Target, a peptidase M15A C-terminal domain-containing protein: MKYFTINELTKSSTAEAKGIDNTPAPEVERNLTALVDNVLDPLREIYGKPITVNSGYRCPELNRAVGGVSNSHHVKGYAADITAGSPEENERLFNIIRHNFKFTQNLDEKGFRWVHVSYIPSDLRCESLHLK

Starting design, a 94-residue, three-helix minibinder: DSNFGGIDVENELRFFLNNKKKFEKEDPALGKKAIEGAKVAAELEELYRQLAEAKKAGDKKGIKKVMKRMIKVLERIARILRELKKLYEEYLKQ

The two are predicted to dock like this:
Amino acid sequence: MKYFTINELTKSSTAEAKGIDNTPAPEVERNLTALVDNVLDPLREIYGKPITVNSGYRCPELNRAVGGVSNSHHVKGYAADITAGSPEENERLFNIIRHNFKFTQNLDEKGFRWVHVSYIPSDLRCESLHLK
Amino acid sequence: DSNFGGIDVENELRFFLNNKKKFEKEDPALGKKAIEGAKVAAELEELYRQLAEAKKAGDKKGIKKVMKRMIKVLERIARILRELKKLYEEYLKQ
């Protein structure tokens, strides 16, 4: 892992404020490592500029607290929501992912306000979508 | 127990913070609210740092005090975000 850390992928002010333990179990840490090694680090290398992690792993309690769906890829450490700042730069991230990597999901959220990417090694469907 | 109204308080606030200068130029009301959000977000970041220090020091009273303050700041961010969403919807129509 070169550009991203497990800590930044598990950080949550909501979890800290509510006393929720968002420490990844070993299986979750392996899933986050796979996401970084196969998508996020290579993406950062191609993009050449900083990428911010808005949300990564969310344990079941945290996921409920933030209103996430129960089967969210974030719950198993498969997913991260990322941004490069603007819709234009997020569209660049989306296109780099679409054209260069194997992945599970690559989602444009709310007009490129951020990009959701997930990596499940057993289910690399390479699905790229624009969500409202 | 407080509910902050969905998963994307941190995600959606960050979008507005990253673009606050653009919004201030193009829609002063939206920009002004985004700047207010930035000030409250900076307070949350400081509280996050203070919580880490209190935990390292084993300061149980300090931990509880910072957590209570963080909850109130997160609630204020949620209110600011609801206002930002309304202003942003109007911005997109123009």
């Amino acid at each position: 892992m070169k550009y991203f850390t497990i800590n930044e992928l598990t950080k949550s002010s909501t979890a800290e404020a509510k006393g929720i333990d968002n420490t990844p179990a070993p299986e979750v840490e392996r899933n986050l490592t796979a996401l970084v090694d196969n998508v996020l680090d290579p993406l950062r290398e191609i993009y050449g500029k900083p990428i911010t992690v808005n949300s990564g792993y969310r344990c079941p309690e945290l996921n409920r607290a933030v209103g996430g769906v129960s089967n969210s890829h974030h719950v198993k450490g498969y997913a991260a929501d990322i941004t490069a700042g603007s819709p234009e730069e997020n569209e660049r991230l989306f296109n780099i992912i679409r054209h260069n990597f194997k992945f599970t999901q690559n989602l444009d959220e709310k007009g490129f306000r951020w990009v959701h990417v997930s990596y499940i090694p057993s289910d690399l469907r390479c699905e790229s979508l624009h969500l409202k | 127990d407080s509910n902050f109204g969905g998963i994307d308080v941190e995600n959606e606030l960050r979008f507005f913070l990253n673009n606050k200068k653009k919004f201030e130029k193009e829609d002063p009301a939206l920009g002004k609210k985004a700047i207010e959000g930035a000030k409250v977000a900076a307070e949350l970041e400081e509280l996050y740092r203070q919580l880490a220090e209190a935990k390292k020091a084993g300061d149980k009273k300090g931990i509880k005090k910072v957590m209570k303050r963080m909850i109130k700041v997160l609630e204020r961010i949620a209110r600011i975000l609801r206002e930002l969403k309304k202003l942003y919807e109007e911005y997109l129509k123009q």

In the starting model, the binder's first helix lay across target strand residues T52, N54, D81, R113 and W114 and reached the loop at G85. Its second and third helices met the target helix carrying S13, E16 and A17. All structures and binding outcomes described here were computed, not measured. Each variant was made from the working design, meaning the best design up to that point.

## Variant 1: F16L+L74Y

Binder F16, in helix 1, grazed target R113, while L74, in helix 3, grazed target S13, T14 and A17. Following F16L+L74Y, predicted binding was far worse than for the starting design. L16 made no stable contact, and Y74 pressed on target T14, A17 and K18 in a shifted pose. The bulkier tyrosine may have displaced the binder, but neither swap was tested alone.

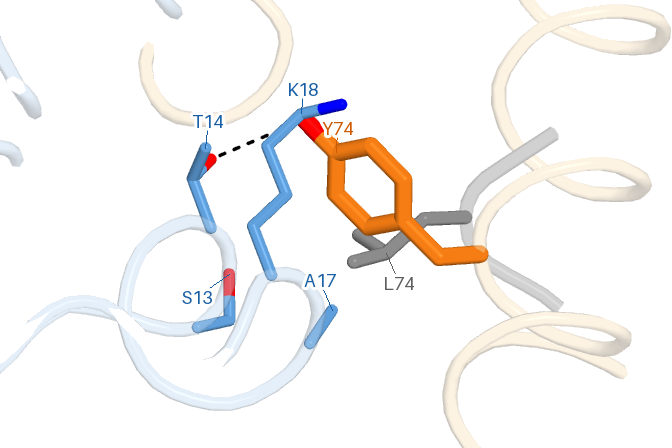
L74Y beside target S13, T14, A17 and K18, with the old side chain gray, the new one orange and target residues blue. Only one of the repeated predictions is pictured each time, with dashes for its possible hydrogen bonds; a bond that most other predictions lack is treated as absent in the text.

## Variant 2: M70L

Binder M70, in helix 3, rested against target S13 and A17. For the M70L variant, modelled binding deteriorated sharply, and the complex could not be placed reliably. Branched leucine may not fit where flexible methionine did.

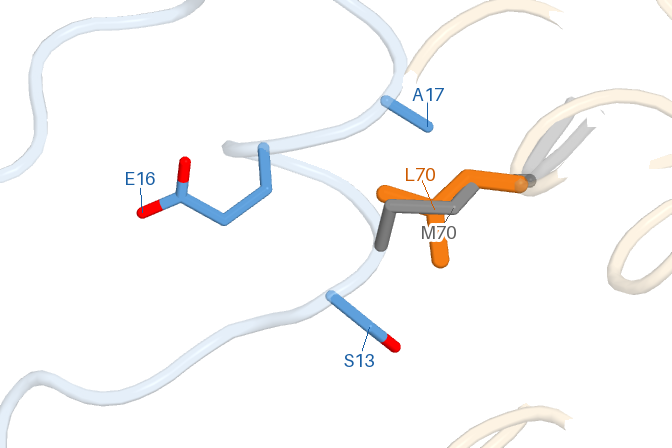
M70L beside target S13, E16 and A17.

## Variant 3: N11T+Y88Q

Binder N11, in helix 1, hydrogen-bonded to target N54 and D81 and touched W114; binder Y88, in helix 3, leaned on target R113. With N11T+Y88Q, predicted affinity fell steeply. The pose moved, T11 kept only packing against target N54, and Q88 hydrogen-bonded to target R113. Losing the asparagine's hydrogen bonds was a plausible cause, though losing the aromatic ring could also have mattered.

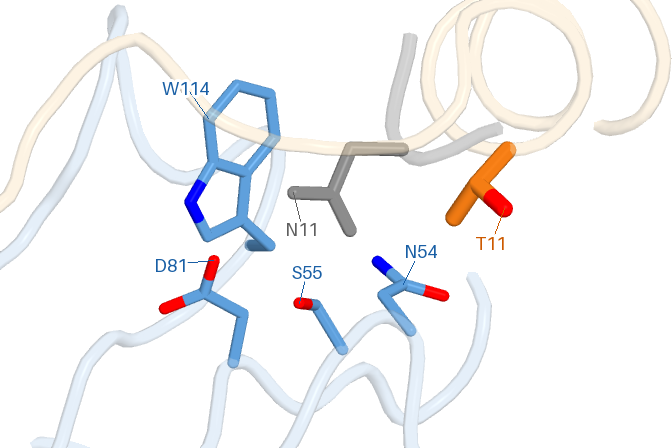
N11T beside target N54, S55, D81 and W114.

## Variant 4: F15I

Binder F15, in helix 1, lay against target P87 and R113. Following F15I, the target was predicted to be bound far more weakly, and no dependable pose emerged. Isoleucine probably could not replace a flat ring against proline and arginine.

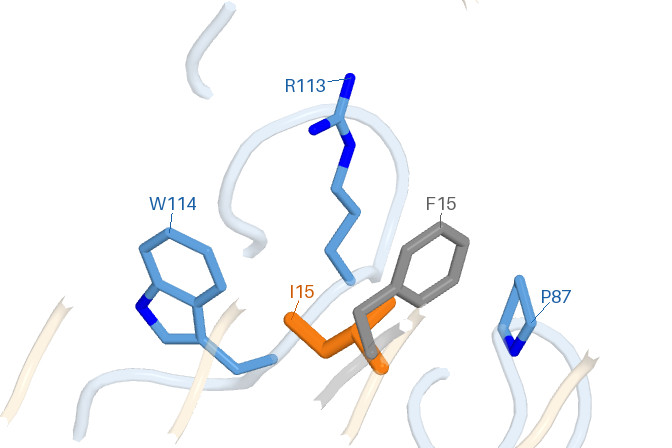
F15I, overlaid on the earlier design's pose, with target P87, R113 and W114.

## Variant 5: N18G

Binder N18, in helix 1, contacted target G85. For N18G, computed binding deteriorated greatly. Glycine hardly reached G85, and packing on target S13 and W114 was reduced elsewhere. Removing the side chain may have both left a gap and loosened the helix.

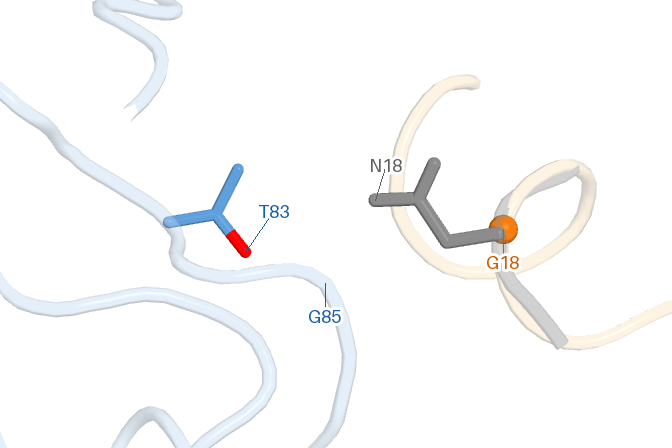
N18G beside target T83 and G85.

## Variant 6: N19M

Binder N19, in helix 1, hydrogen-bonded to the backbone of target G85. With N19M, expected affinity dropped sharply, leaving the binder's placement uncertain. Methionine's side chain cannot reproduce an amide's hydrogen bonding, which likely accounted for the loss.

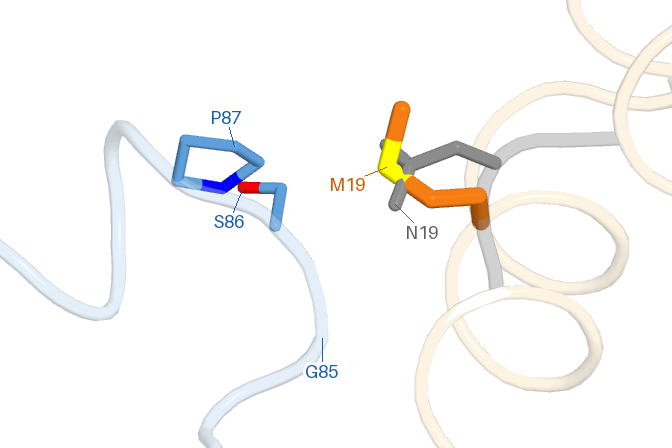
N19M beside target G85, S86 and P87.

## Variant 7: Y48K+M67R

Binder Y48, in helix 2, covered target K11, S13 and E16, while M67, in helix 3, only skimmed target residues E16 to G19. Following Y48K+M67R, predicted binding was far better, and this variant replaced the start as the working design.

In a shifted pose, K48 hydrogen-bonded to target S13, and R67 bonded to the backbone of target E16 while lying against A17 and G19. Binder D8 also moved away from the like charge of target D81. Arginine may have suited the exposed carbonyls at the end of the target helix, although its contribution was not isolated.

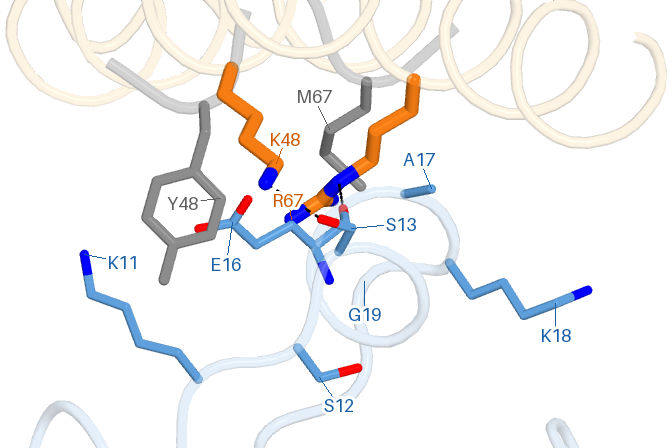
Y48K+M67R with target K11, S13, E16, A17 and G19 and their neighbors.

## Variant 8: N3A

Binder N3, in the N-terminal loop, brushed target R58. For N3A, modelled binding persisted essentially unchanged, and the swap was not kept. A3 made only a glancing contact with target L131, suggesting that neither side chain contributed much.

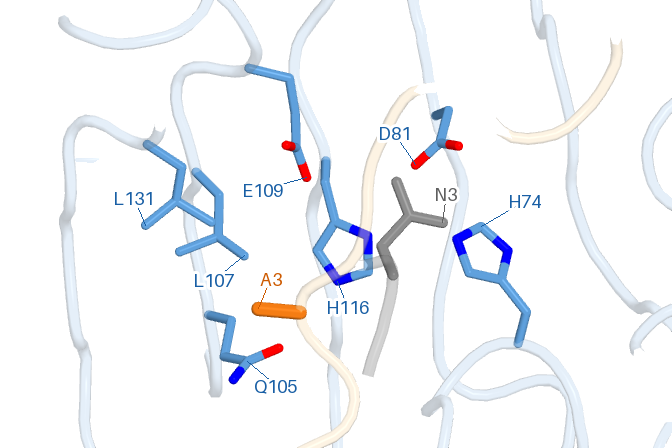
N3A with target residues including H74, D81, H116 and L131.

## Variant 9: D8L

In the working design, binder loop residue D8 hydrogen-bonded to target T14 and touched V66. With D8L, predicted affinity held about steady, so aspartate stayed. The pose shifted, L8 met target W114, and binder E12 formed a salt bridge with target K110. The gained and lost contacts may have offset each other.

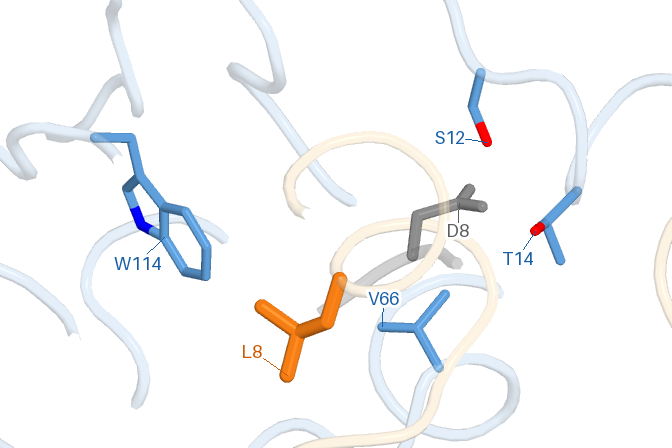
D8L with target S12, T14, V66 and W114.

## Variant 10: G5Y+F15L

Binder loop residue G5 had no lasting contact, whereas F15 sat against target P87 and R113. Following G5Y+F15L, computed binding was far worse than for the working design. Y5 merely grazed target V66, and L15 grazed target G85. Loss of the ring at position 15 would agree with the F15I result, but a cost from G5Y could not be excluded.

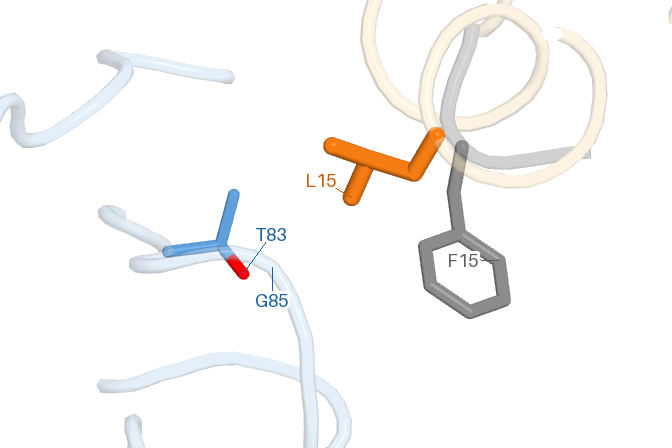
F15L, with the old binder overlaid on the new pose, beside target T83 and G85.

## Variant 11: E12F

Binder E12, in helix 1, rested on target W114. For E12F, predicted binding deteriorated severely. F12 nevertheless packed against target K110, R113 and W114, so the contacts alone did not explain the result. An acidic residue may have better complemented this positively charged patch.

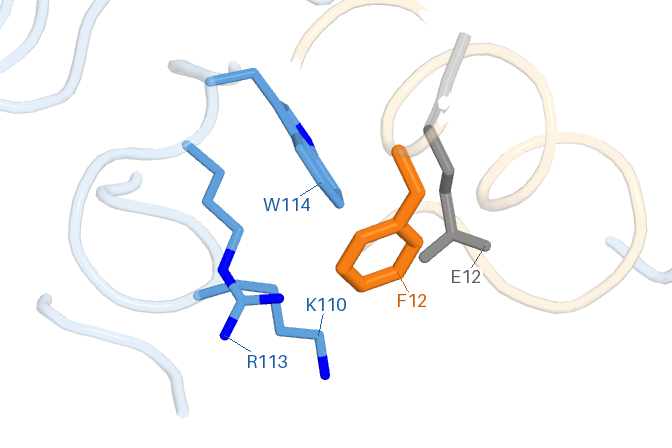
E12F beside target K110, R113 and W114.

## Variant 12: K48L

Binder K48 touched and hydrogen-bonded to target S13. With K48L, modelled affinity held roughly level, and lysine was retained. L48 lay against target S13 and E16, suggesting that packing could stand in for the lysine's hydrogen bond and that its charge was dispensable.

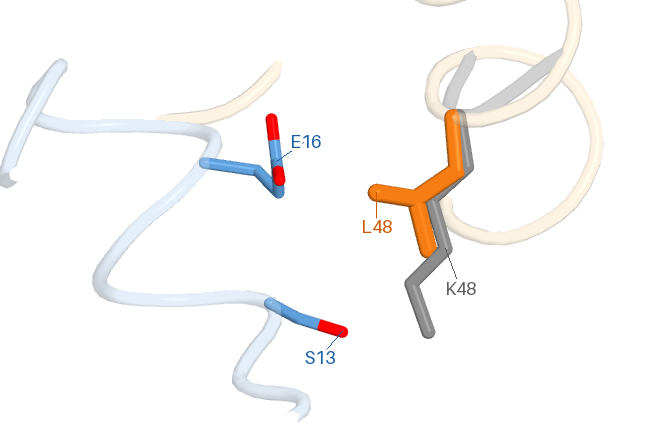
K48L beside target S13 and E16.

## Variant 13: K85D

Binder K85, in helix 3, made marginal contact with target R113. Following K85D, the target was predicted to be bound better, and the swap entered the working design. D85 formed a salt bridge with target R113, and binder E12 gained one with target K110. Replacing a positive charge beside these basic residues probably relieved repulsion.

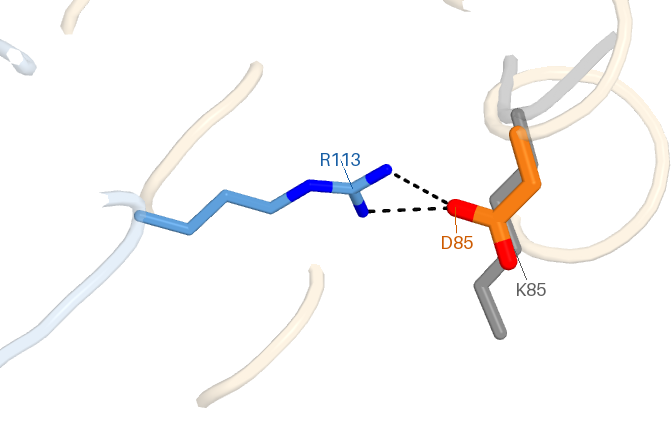
K85D beside target R113.

## Variant 14: F15H

Binder F15 still lay against target P87 and R113. For F15H, computed binding remained much the same, and phenylalanine stayed. H15 preserved both contacts. Set against the isoleucine and leucine variants, this suggested that a flat ring mattered more than hydrophobicity.

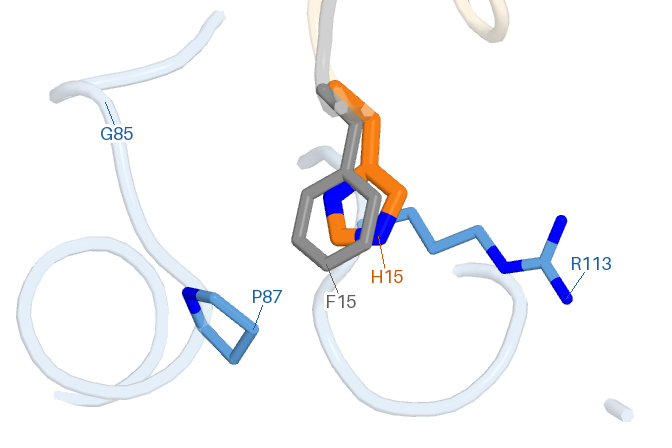
F15H beside target G85, P87 and R113.

## Variant 15: G37L

Binder G37, in helix 2, had no persistent contact with the target. With G37L, predicted affinity rose, and the swap was carried forward. L37 made no stable contact either, but binder F4 gained packing on target T14, and binder R14 on target N54 and T83. The effect was presumably indirect, with leucine perhaps steadying the helix or the binder's core.

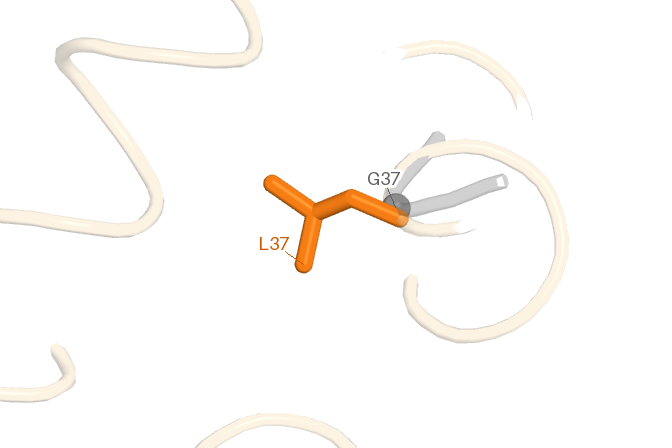
G37L, with no target residue near enough to be shown.

## Variant 16: E10D

Binder E10, in helix 1, hydrogen-bonded to the backbone of target S13. Following E10D, expected binding about matched that of the working design, which was left unaltered. D10 kept that bond and added one to the S13 side chain, while binder D1 and D8 formed salt bridges with target K18 and R58, respectively. Either acid apparently sufficed, and the extra contacts brought no clear benefit.

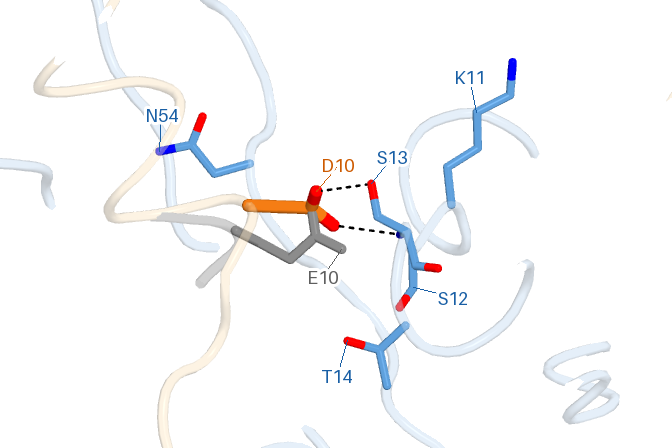
E10D with target K11, S12, S13, T14 and N54.

## Variant 17: D85S

Binder D85 now formed salt bridges with target K110 and R113. For D85S, modelled binding persisted nearly unchanged, and aspartate was kept. S85 hydrogen-bonded to target R113. Because a neutral residue served about as well, the gain from K85D may have owed more to removing lysine than to adding a negative charge.

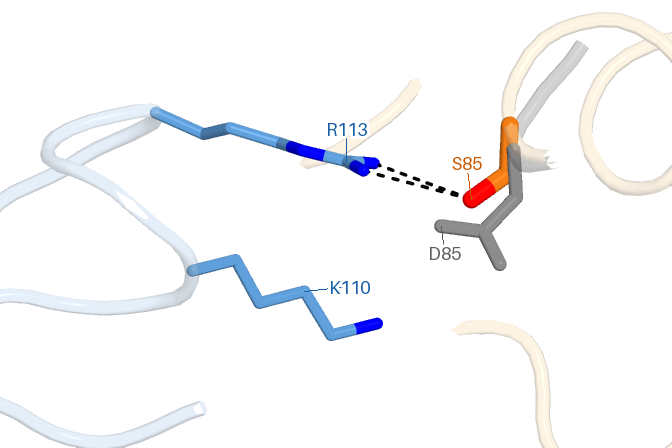
D85S beside target K110 and R113.

## Final design and target preferences

The best design overall carried G37L+Y48K+M67R+K85D and was predicted to bind far better than the start, with a confidently modelled interface.

Final sequence: DSNFGGIDVENELRFFLNNKKKFEKEDPALGKKAIELAKVAAELEELKRQLAEAKKAGDKKGIKKVRKRMIKVLERIARILRELDKLYEEYLKQ

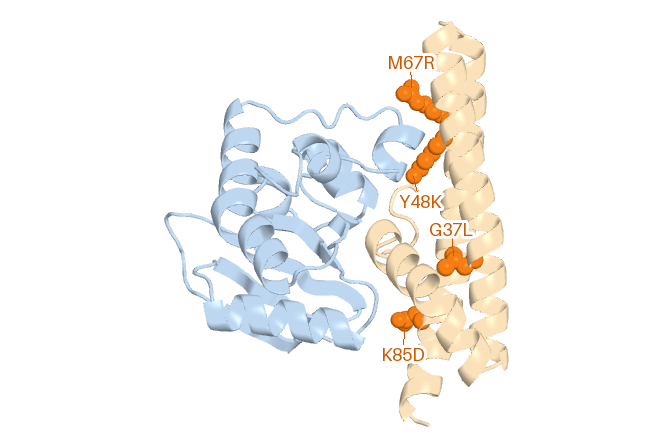
The final complex, with the target pale blue, the binder pale orange and side chains that differ from the start as orange spheres.

The predictions favored an interface built on binder helix 1: a flat ring at position 15 against target P87 and R113, and asparagines at 18 and 19 against target G85. Binder N11 and R14 supplied hydrogen bonds around target N54, although N11 was changed only in a pair and R14 was never varied. Facing the target's basic K110 and R113, the models preferred glutamate to phenylalanine at binder position 12, and a small acidic or polar residue to lysine at 85.

Against the target helix from S13 to K18, they favored methionine at binder position 70 and arginine at 67 together with lysine or leucine at 48. Away from the interface, leucine was preferred to glycine at 37. The predictions argued against branched aliphatic residues at 15, glycine at 18, methionine at 19, leucine at 70, and the pairs F16L+L74Y and N11T+Y88Q.